User: The target is a bacterial PIN domain-containing protein, and the binder is an antibody Fv. What is the site like?

Target sequence: MKFLLDTQAFLWFVLNDRLLSQVACDLIVDPLNDILLSPASYWEIAIKVSIGKYQIPGNFETWMEHQIQVNELEILPIKVAHAAAIVTLPFHHKDPFDRLLVAQALTEKIPIVSVDAVLDNYAVTRDW

Starting Fv: VH: EVTLKESGPALVKPTQTLTLTCTFSGFSLSAEGGDAGWIRQPPGKALEWLANIYWNDDKYYNPSLKNRLTISKDTSKNQVVLTMTNMDPVDTATYYCARLDSRIMDVWGQGTMVTVSS VL: DIQMTQSPSSLSASVGDRVTITCLASEDVDFALAWYQQKPGKAPKLLIYAAFTLESGVPSRFSGSGSGTDYTLTISSLQPEDFATYYCQQFDYSTSTFGGGTKVEIK

Predicted complex (target, then binder):
């Protein structure tokens, strides 16, 4: 089954953070699941690193590629259809990264792994 | 049971350097997850974060105090040490150490009161 | 850096009351928020982390909620041992900031 990680779930997973729920951890490590990462997530992380809000171990490109590889994450490319879905998306979130993740999840009809209960106001399935 | 105890001088004169030691019991600082932080609280005022040190020796400081603080770890003594230079009466506070788990202070020391006065 | 504004600064309540404390961050902290309880002369005690997860041994009358910049600690039925000062803390990866505290006093 396919699942899209939100940015925070990805970070808590790769950093072994206890803030990740057991449900999320079990979904991500299950070899029968295909775990998807959006370019929106590593773009958001890069921005936060560039403005000094966030630090990651070592070189960003090397670290990010390593995490994608070792955790067998599949990249979910951003399509015109995903951007188009944002045009009519209700503003329960204002953050453009979160709005794109919701749009991708809705368009691809896949659940999102996220702690953020505000997502329940959309027609997306949220696992946490 | 994990416990932490702060030790250091109760009285420091202005301009002097303060050195505080946090001793861990029931937990090894050399173990993975041997992370610690320092927090202070002036009398009747809010908590103020000072510095964190992680098991891999990464260190982070409160930006407003960065030039005055040094944090280090002595795993042979199971201790974390905070040094704060150029003390001023406004630095009078109770100083706490804490164990970190994913940047959260899950175990705190009892605190040690440091008075900065001529 | 991230500033944490906590309100109210103090409140008076009776045993059994529902108490709500709010914490406003100057920017999105993405659920990297904890709540601490501090009694006079004592060190703070962790209550809640990841905005709403109770630390082991914390009574279920404590709950956390919120998202983005706005977070809330709720005590559903105040008990005598809950009269204390409460602090929120943001803990992003590189820095940490505490709120100004909320003193909960017996009416």
């Amino acid at each position: 089954m396919k699942f899209l990680l939100d940015t925070q779930a990805f970070l808590w997973f790769v950093l072994n953070d206890r803030l990740l729920s057991q449900v999320a951890c079990d979904l991500i490590v299950d070899p029968l699941n295909d775990i998807l990462l959006s370019p929106a997530s590593y773009w958001e992380i890069a921005i936060k690193v560039s403005i000094g809000k966030y630090q990651i171990p070592g070189n960003f490109e090397t670290w990010m590629e390593h995490q994608i590889q070792v955790n067998e994450l599949e990249i979910l490319p951003i399509k015109v259809a995903h951007a188009a879905a944002i045009v009519t998306l209700p503003f329960h979130h204002k953050d453009p990264f979160d709005r794109l993740l919701v749009a991708q999840a809705l368009t691809e009809k896949i659940p999102i792994v996220s702690v953020d209960a505000v997502l329940d106001n959309y027609a997306v399935t949220r696992d946490w | 049971e994990v416990t932490l105890k702060e030790s250091g001088p109760a009285l420091v004169k202005p301009t002097q350097t303060l050195t505080l030691t946090c001793t861990f019991s029931g937990f090894s600082l050399s173990a993975e997850g041997g992370d610690a932080g320092w927090i202070r609280q002036p009398p009747g005022k809010a908590l103020e974060w000072l510095a964190n040190i992680y098991w891999n020796d990464d260190k982070y400081y409160n930006p407003s105090l960065k030039n005055r603080l040094t944090i280090s770890k002595d795993t042979s003594k199971n201790q974390v040490v905070l040094t704060m230079t150029n003390m001023d009466p406004v630095d009078t506070a109770t100083y706490y150490c804490a164990r970190l788990d994913s940047r959260i202070m899950d175990v705190w020391g009892q605190g040690t009161m440091v008075t900065v006065s001529s | 850096d991230i500033q944490m504004t906590q309100s109210p600064s103090s409140l008076s309540a009776s045993v059994g009351d529902r108490v709500t404390i709010t914490c406003l961050a100057s920017e999105d902290v993405d659920f990297a928020l904890a709540w601490y309880q501090q009694k006079p002369g004592k060190a703070p005690k962790l209550l809640i982390y990841a905005a709403f997860t109770l630390e082991s041994g914390v009574p279920s009358r404590f709950s956390g909620s919120g998202s983005g910049t706005d977070y809330t600690l709720t005590i559903s039925s105040l008990q005598p041992e809950d009269f204390a000062t409460y602090y929120c803390q943001q803990f992003d990866y590189s820095t940490s900031t505490f709120g100004g505290g909320t003193k909960v006093e017996i009416k």

Expert: The site spans helices and loops, mixing hydrophobic residues such as L15, L19 and V115 with charged ones such as D17, R18, K48 and K53. All structures and binding outcomes here are computed predictions, not measurements. Binder residues carry H: or L: for the heavy or light chain, target residues have no prefix, and numbering runs sequentially along each chain. Each round is compared with the baseline, the best design so far.

User: How does L:E55W fare?

Expert: It ranks lower than the starting design. In CDR-L2, L:E55 forms a salt bridge with R18. The variant has no reliable modelled pose, but tryptophan cannot supply that negative charge, which may explain the drop.

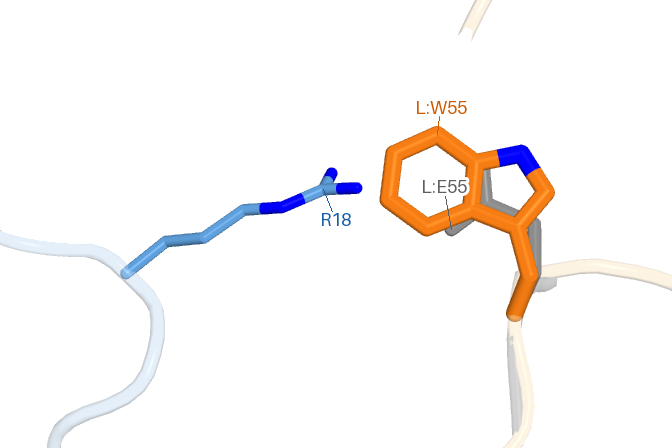
L:E55W is laid onto the earlier design's pose near R18, with the old side chain gray, the new one orange and the target blue. Throughout, dashed lines are the polar contacts of just the one model drawn; only those that persist from model to model count as bonds in the text.

User: What about H:I104V with L:F52W?

Expert: The pair underperforms in silico. H:I104 in CDR-H3 only grazes R18, while L:F52 in CDR-L2 rests against V115. One side chain shrinks as the other grows, and with the new pose uncertain, neither can be singled out.

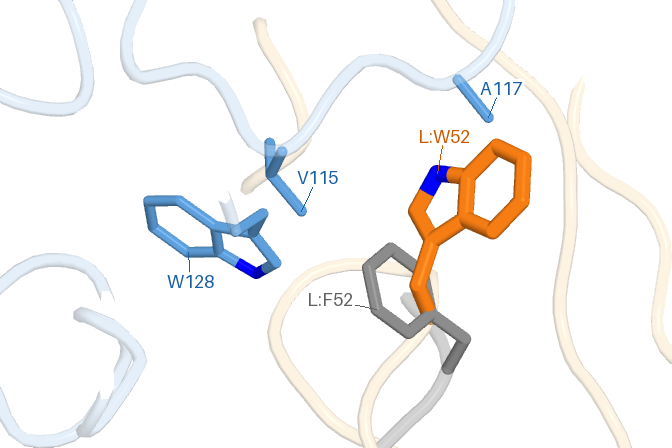
L:F52W is shown with V115, A117 and W128.

User: And L:F31K?

Expert: Predicted affinity decreases. The L:F31 ring in CDR-L1 lies against V115 and D116. Lysine could in principle pair with D116, but its placement is unresolved, and a flexible, charged chain probably replaces the ring's packing poorly.

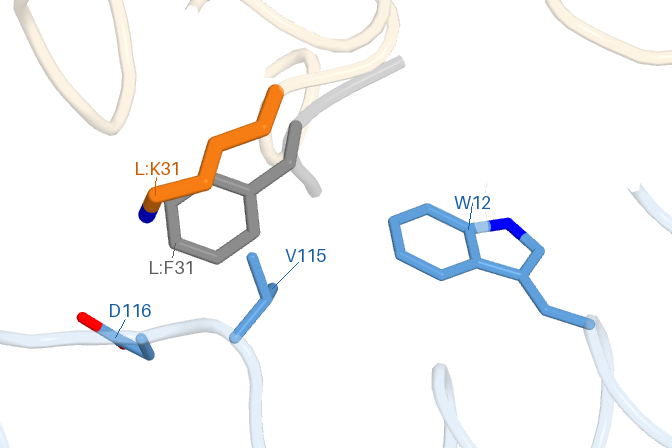
L:F31K appears beside W12, V115 and D116.

User: What happens with H:S102T and L:Y93F?

Expert: Together they rank worse. H:S102 hydrogen-bonds to D17 and the R18 backbone, and L:Y93 in CDR-L3 sits against L15, Y54 and Q55. Both edits are conservative, adding a methyl and removing a hydroxyl, and no dependable pose shows which matters.

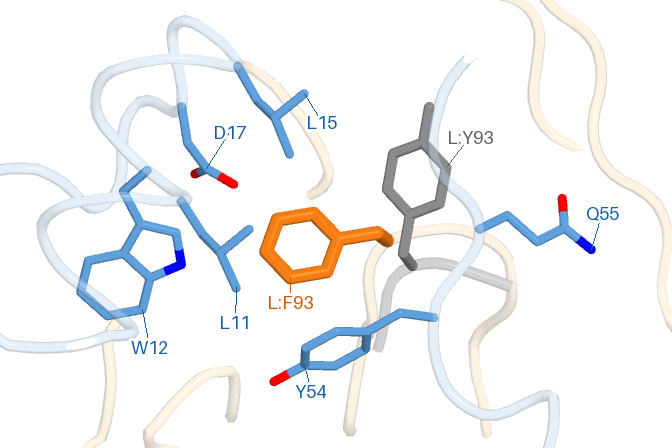
L:Y93F is drawn with nearby residues including L15, Y54 and Q55.

User: How about L:F52L with L:Y93M?

Expert: This combination is predicted to diminish binding. It replaces the rings that meet V115 and the L15, Y54 and Q55 patch with nonaromatic hydrophobic chains. These may fit less well, though their contacts are uncertain and their effects cannot be separated.

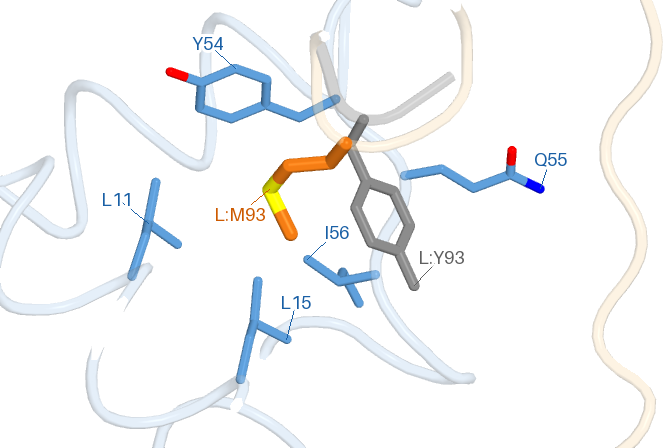
L:Y93M is shown among L11, L15, Y54, Q55 and I56.

User: What does L:D30V do?

Expert: It ranks lower. L:D30 in CDR-L1 lies near the like charge of E44 but forms a salt bridge with K48. Valine's position is unclear, but losing the attraction plausibly costs more than relieving the repulsion gains.

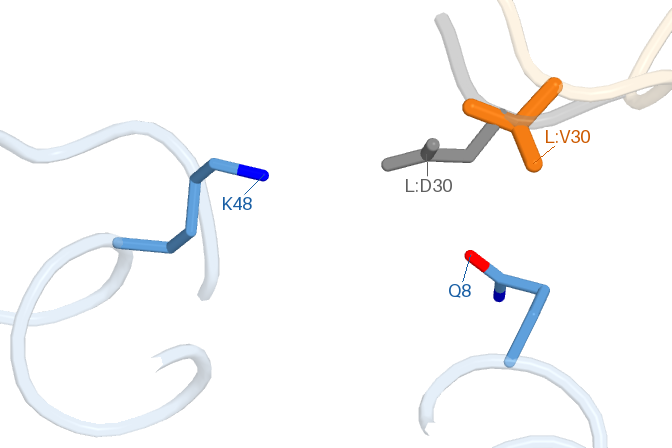
L:D30V appears with Q8 and K48.

User: And H:S102G?

Expert: It underperforms in silico, with no trustworthy pose. Serine hydrogen-bonds to D17 and the R18 backbone. Glycine has no hydroxyl and makes loops more flexible, and either difference could contribute.

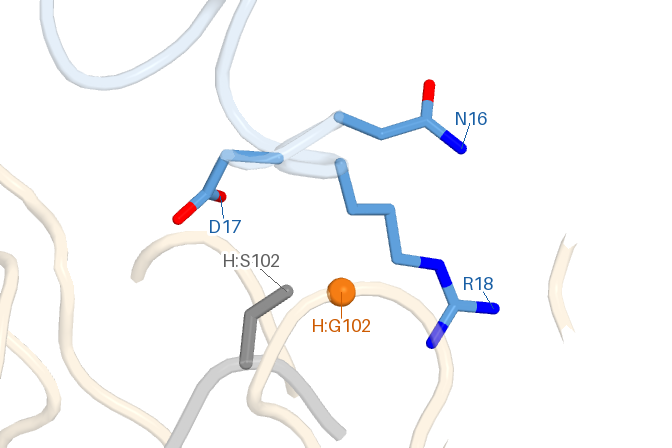
H:S102G is drawn beside N16, D17 and R18.

User: How does L:D30L compare?

Expert: It ranks worse, so the starting design remains the baseline. Leucine cannot be placed reliably, but like valine it has no charge to offer K48. That suggests a larger hydrophobic chain does not make up for the salt bridge.

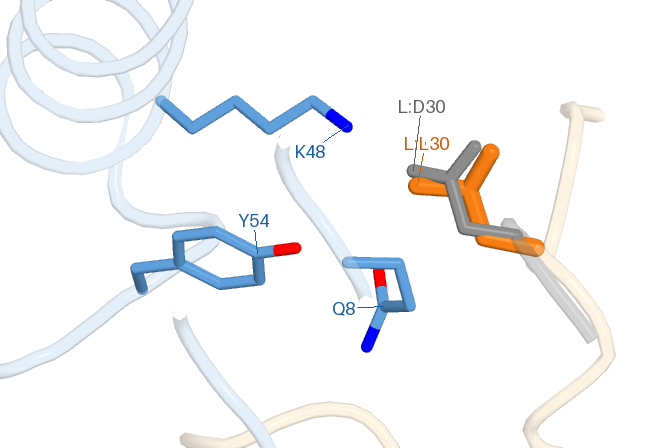
L:D30L is shown with Q8, K48 and Y54.

User: What about L:A32E?

Expert: It is predicted to boost binding and becomes the baseline. Alanine at this CDR-L1 position makes no consistent contact. Glutamate hydrogen-bonds to Q8 and W12 and lies against W12, which apparently outweighs having the negative D17 nearby. Elsewhere, H:I104 gains packing against L19, while H:Y60 loses its packing against Q55.

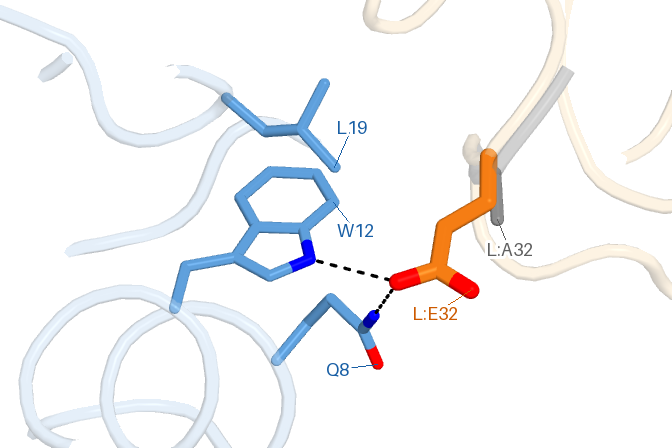
L:A32E appears with Q8, W12 and L19.

User: How does H:R103N fare?

Expert: Predicted affinity decreases sharply. H:R103 in CDR-H3 forms a salt bridge with D17. The variant's pose is unresolved, but asparagine is shorter and neutral, so losing that pairing is a likely cause.

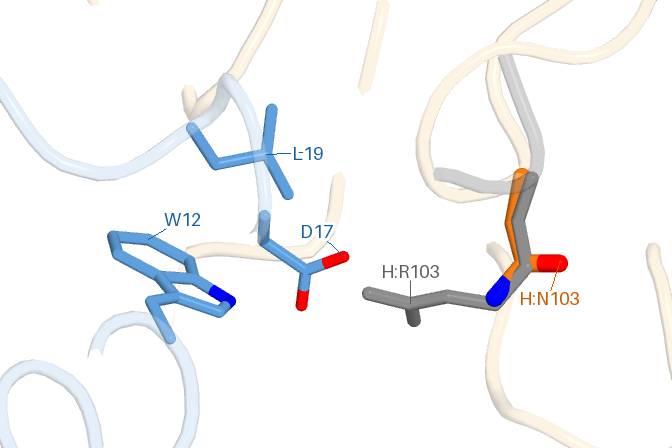
H:R103N is drawn near W12, D17 and L19.

User: And L:D30L together with L:S94Y?

Expert: They rank far lower. In this baseline, L:D30 pairs with K48 and hydrogen-bonds to Y54, while L:S94 has no stable contact. Leucine's side chain can make neither polar interaction, and tyrosine adds bulk. No reliable pose emerges, and the earlier L:D30L round used another baseline, so each edit's share is unknown.

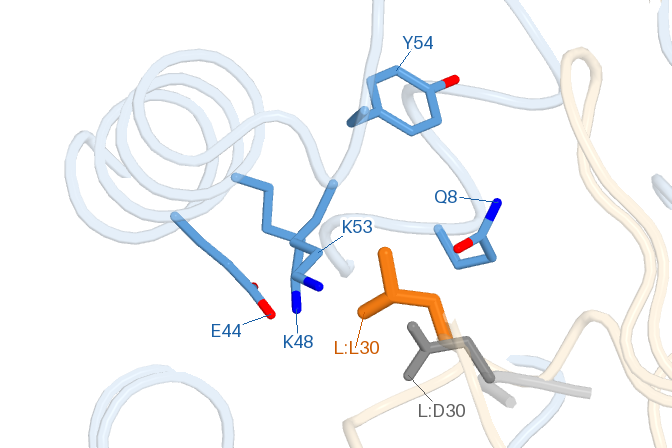
L:D30L is shown among Q8, E44, K48, K53 and Y54.

User: What does H:I104L do?

Expert: It outperforms the baseline in silico and is carried forward. Leucine lies against R18 and L19 just as isoleucine does, and the hydrogen bond from L:D30 to Y54 disappears. The different branching may fit more comfortably, but the contacts do not explain the gain.

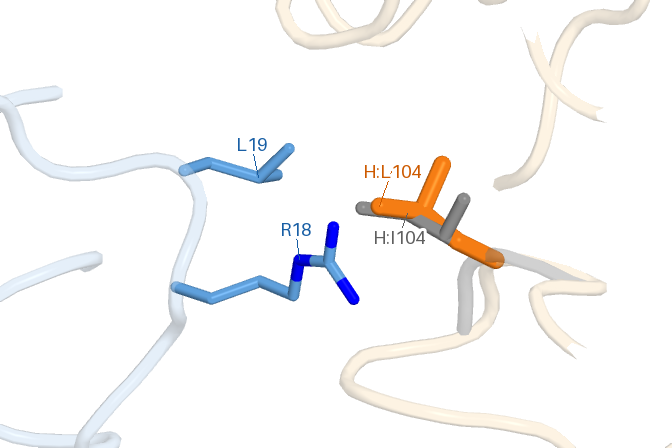
H:I104L appears beside R18 and L19.

User: What about L:F52S with L:Y93R?

Expert: Predicted affinity increases, and both edits join the baseline. L:Y93, which by now rests against Q55, gives way to an arginine that packs against L15 and forms a salt bridge with D17. L:S52 only brushes V115, where the ring made fuller contact, and L:D30 regains its hydrogen bond to Y54. Arginine's long stem and charged tip plausibly suit a leucine and an aspartate, but neither edit is tested alone, so the credit belongs to the pair.

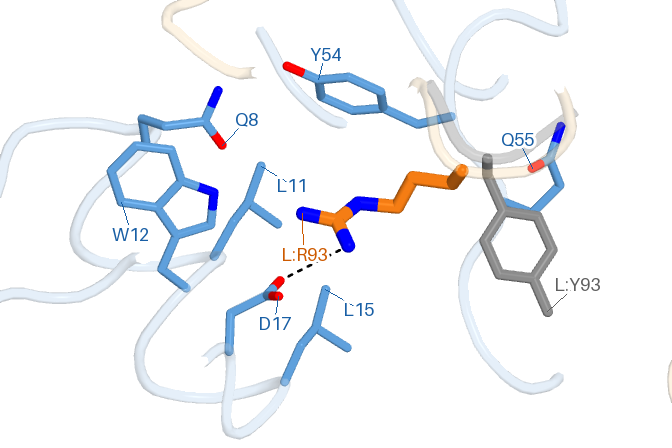
L:Y93R is drawn with surrounding residues including L15, D17 and Q55.

User: How does L:E32L fare?

Expert: It ranks far worse. Leucine still packs against W12 but loses glutamate's hydrogen bond to it. L:R93 also loses its L15 packing and D17 salt bridge, and H:S102 no longer packs against D17. Glutamate may therefore help organize the neighbouring interface in a way that packing alone cannot.

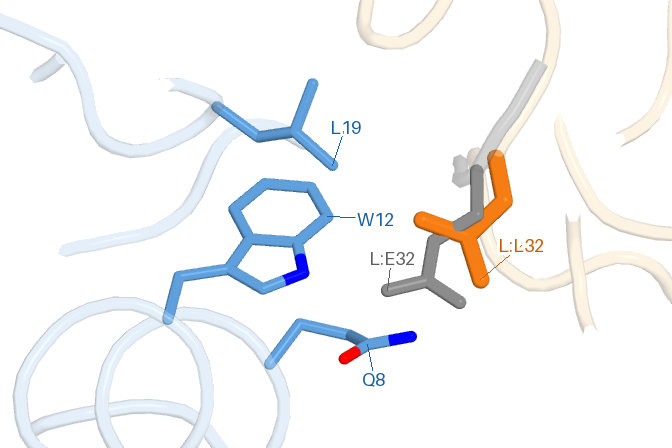
L:E32L is shown with Q8, W12 and L19.

User: And L:E32R?

Expert: It is predicted to diminish binding greatly. Although a positive charge might seem suited to nearby D17, arginine only skims Q8 and L19 and gives up glutamate's W12 contacts. The H:S102 hydrogen bond to D17 goes, as does the packing of L:A50 against W12 and L:R93 against L15, while L:D30 gains packing against Q8. As with leucine, the missing W12 hydrogen bond and disturbed neighbours are plausible causes.

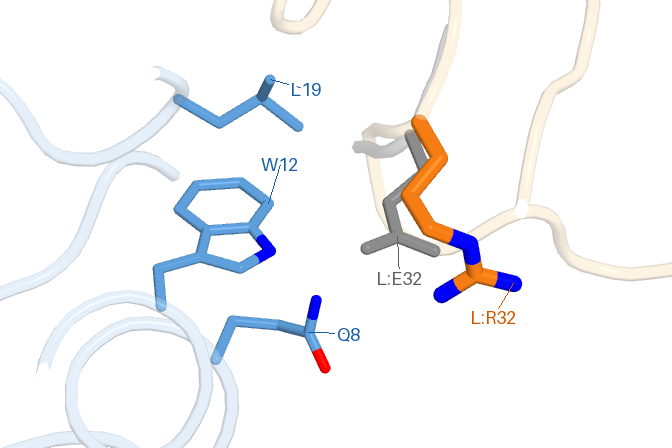
L:E32R appears near Q8, W12 and L19.

User: What happens with L:D30N and L:S52E?

Expert: The pair ranks lower. L:D30 pairs with K48 and hydrogen-bonds to Y54 and, through its backbone, to Q8, whereas asparagine makes only glancing contact with Q8, W12 and K48. L:E52 stays as marginal to V115 as serine, and L:A50 loses its W12 packing. The lost salt bridge fits the earlier L:D30 results, though L:S52E may contribute.

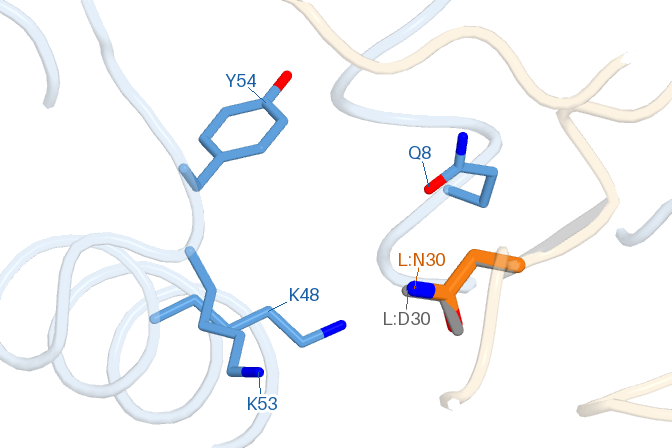
L:D30N is drawn with Q8, K48, K53 and Y54.

User: How about H:L104M with H:D106E?

Expert: They underperform in silico. Methionine keeps leucine's packing against L19 but not against R18, while H:E106 retains aspartate's salt bridge to R18. The lost packing could be responsible, but so could the longer acidic chain.

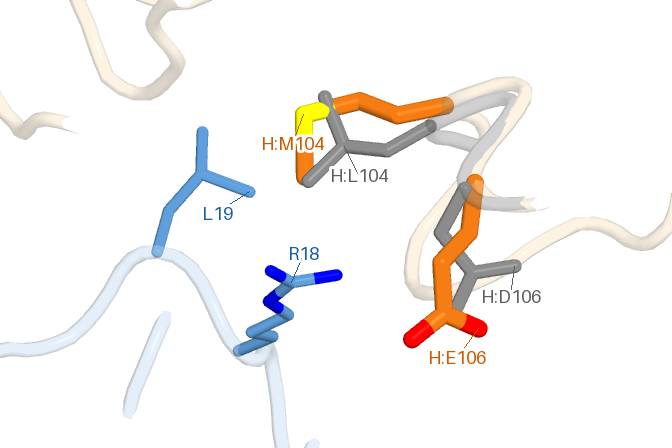
H:L104M and H:D106E are shown beside R18 and L19.

User: Which design ranks highest overall?

Expert: The one carrying H:I104L, L:A32E, L:F52S and L:Y93R. It ranks far better than the start, and its interface is predicted with confidence.

Final Fv: VH: EVTLKESGPALVKPTQTLTLTCTFSGFSLSAEGGDAGWIRQPPGKALEWLANIYWNDDKYYNPSLKNRLTISKDTSKNQVVLTMTNMDPVDTATYYCARLDSRLMDVWGQGTMVTVSS VL: DIQMTQSPSSLSASVGDRVTITCLASEDVDFELAWYQQKPGKAPKLLIYAASTLESGVPSRFSGSGSGTDYTLTISSLQPEDFATYYCQQFDRSTSTFGGGTKVEIK

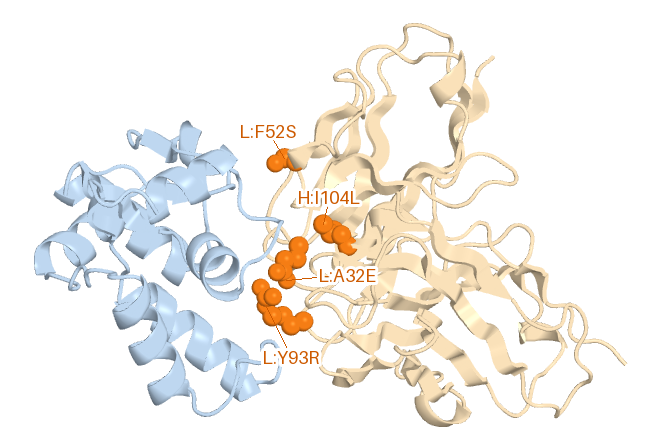
The whole final complex shows the target in pale blue and the binder in pale orange, with side chains that differ from the start as orange spheres.

User: What does this target want from a binder?

Expert: The predictions favor matched charges around a hydrophobic patch. D17 takes arginines at H:103 and L:93, plus a hydrogen bond from H:S102. R18 takes the acids H:D101, H:D106 and L:E55, while K48 pairs with L:D30 and K53 with L:E27.

For packing, L19 meets H:L104, L:Y49, L:A50 and L:F91, and the L:F31 ring covers W12, V115 and D116. At L:32, glutamate is favored, offering W12 both packing and a hydrogen bond. A small serine is accepted at L:52, at least alongside L:R93. The roles of positions never edited rest on modelled contacts alone.

The predictions disfavor removing the charge at L:D30, L:E55 or H:R103, putting lysine at L:31 or glycine at H:102, and replacing L:E32 with leucine or arginine. They also argue against removing an acid merely because a like charge is close: L:D30 and L:E32 both have such a neighbour, yet every variant replacing them ranks lower.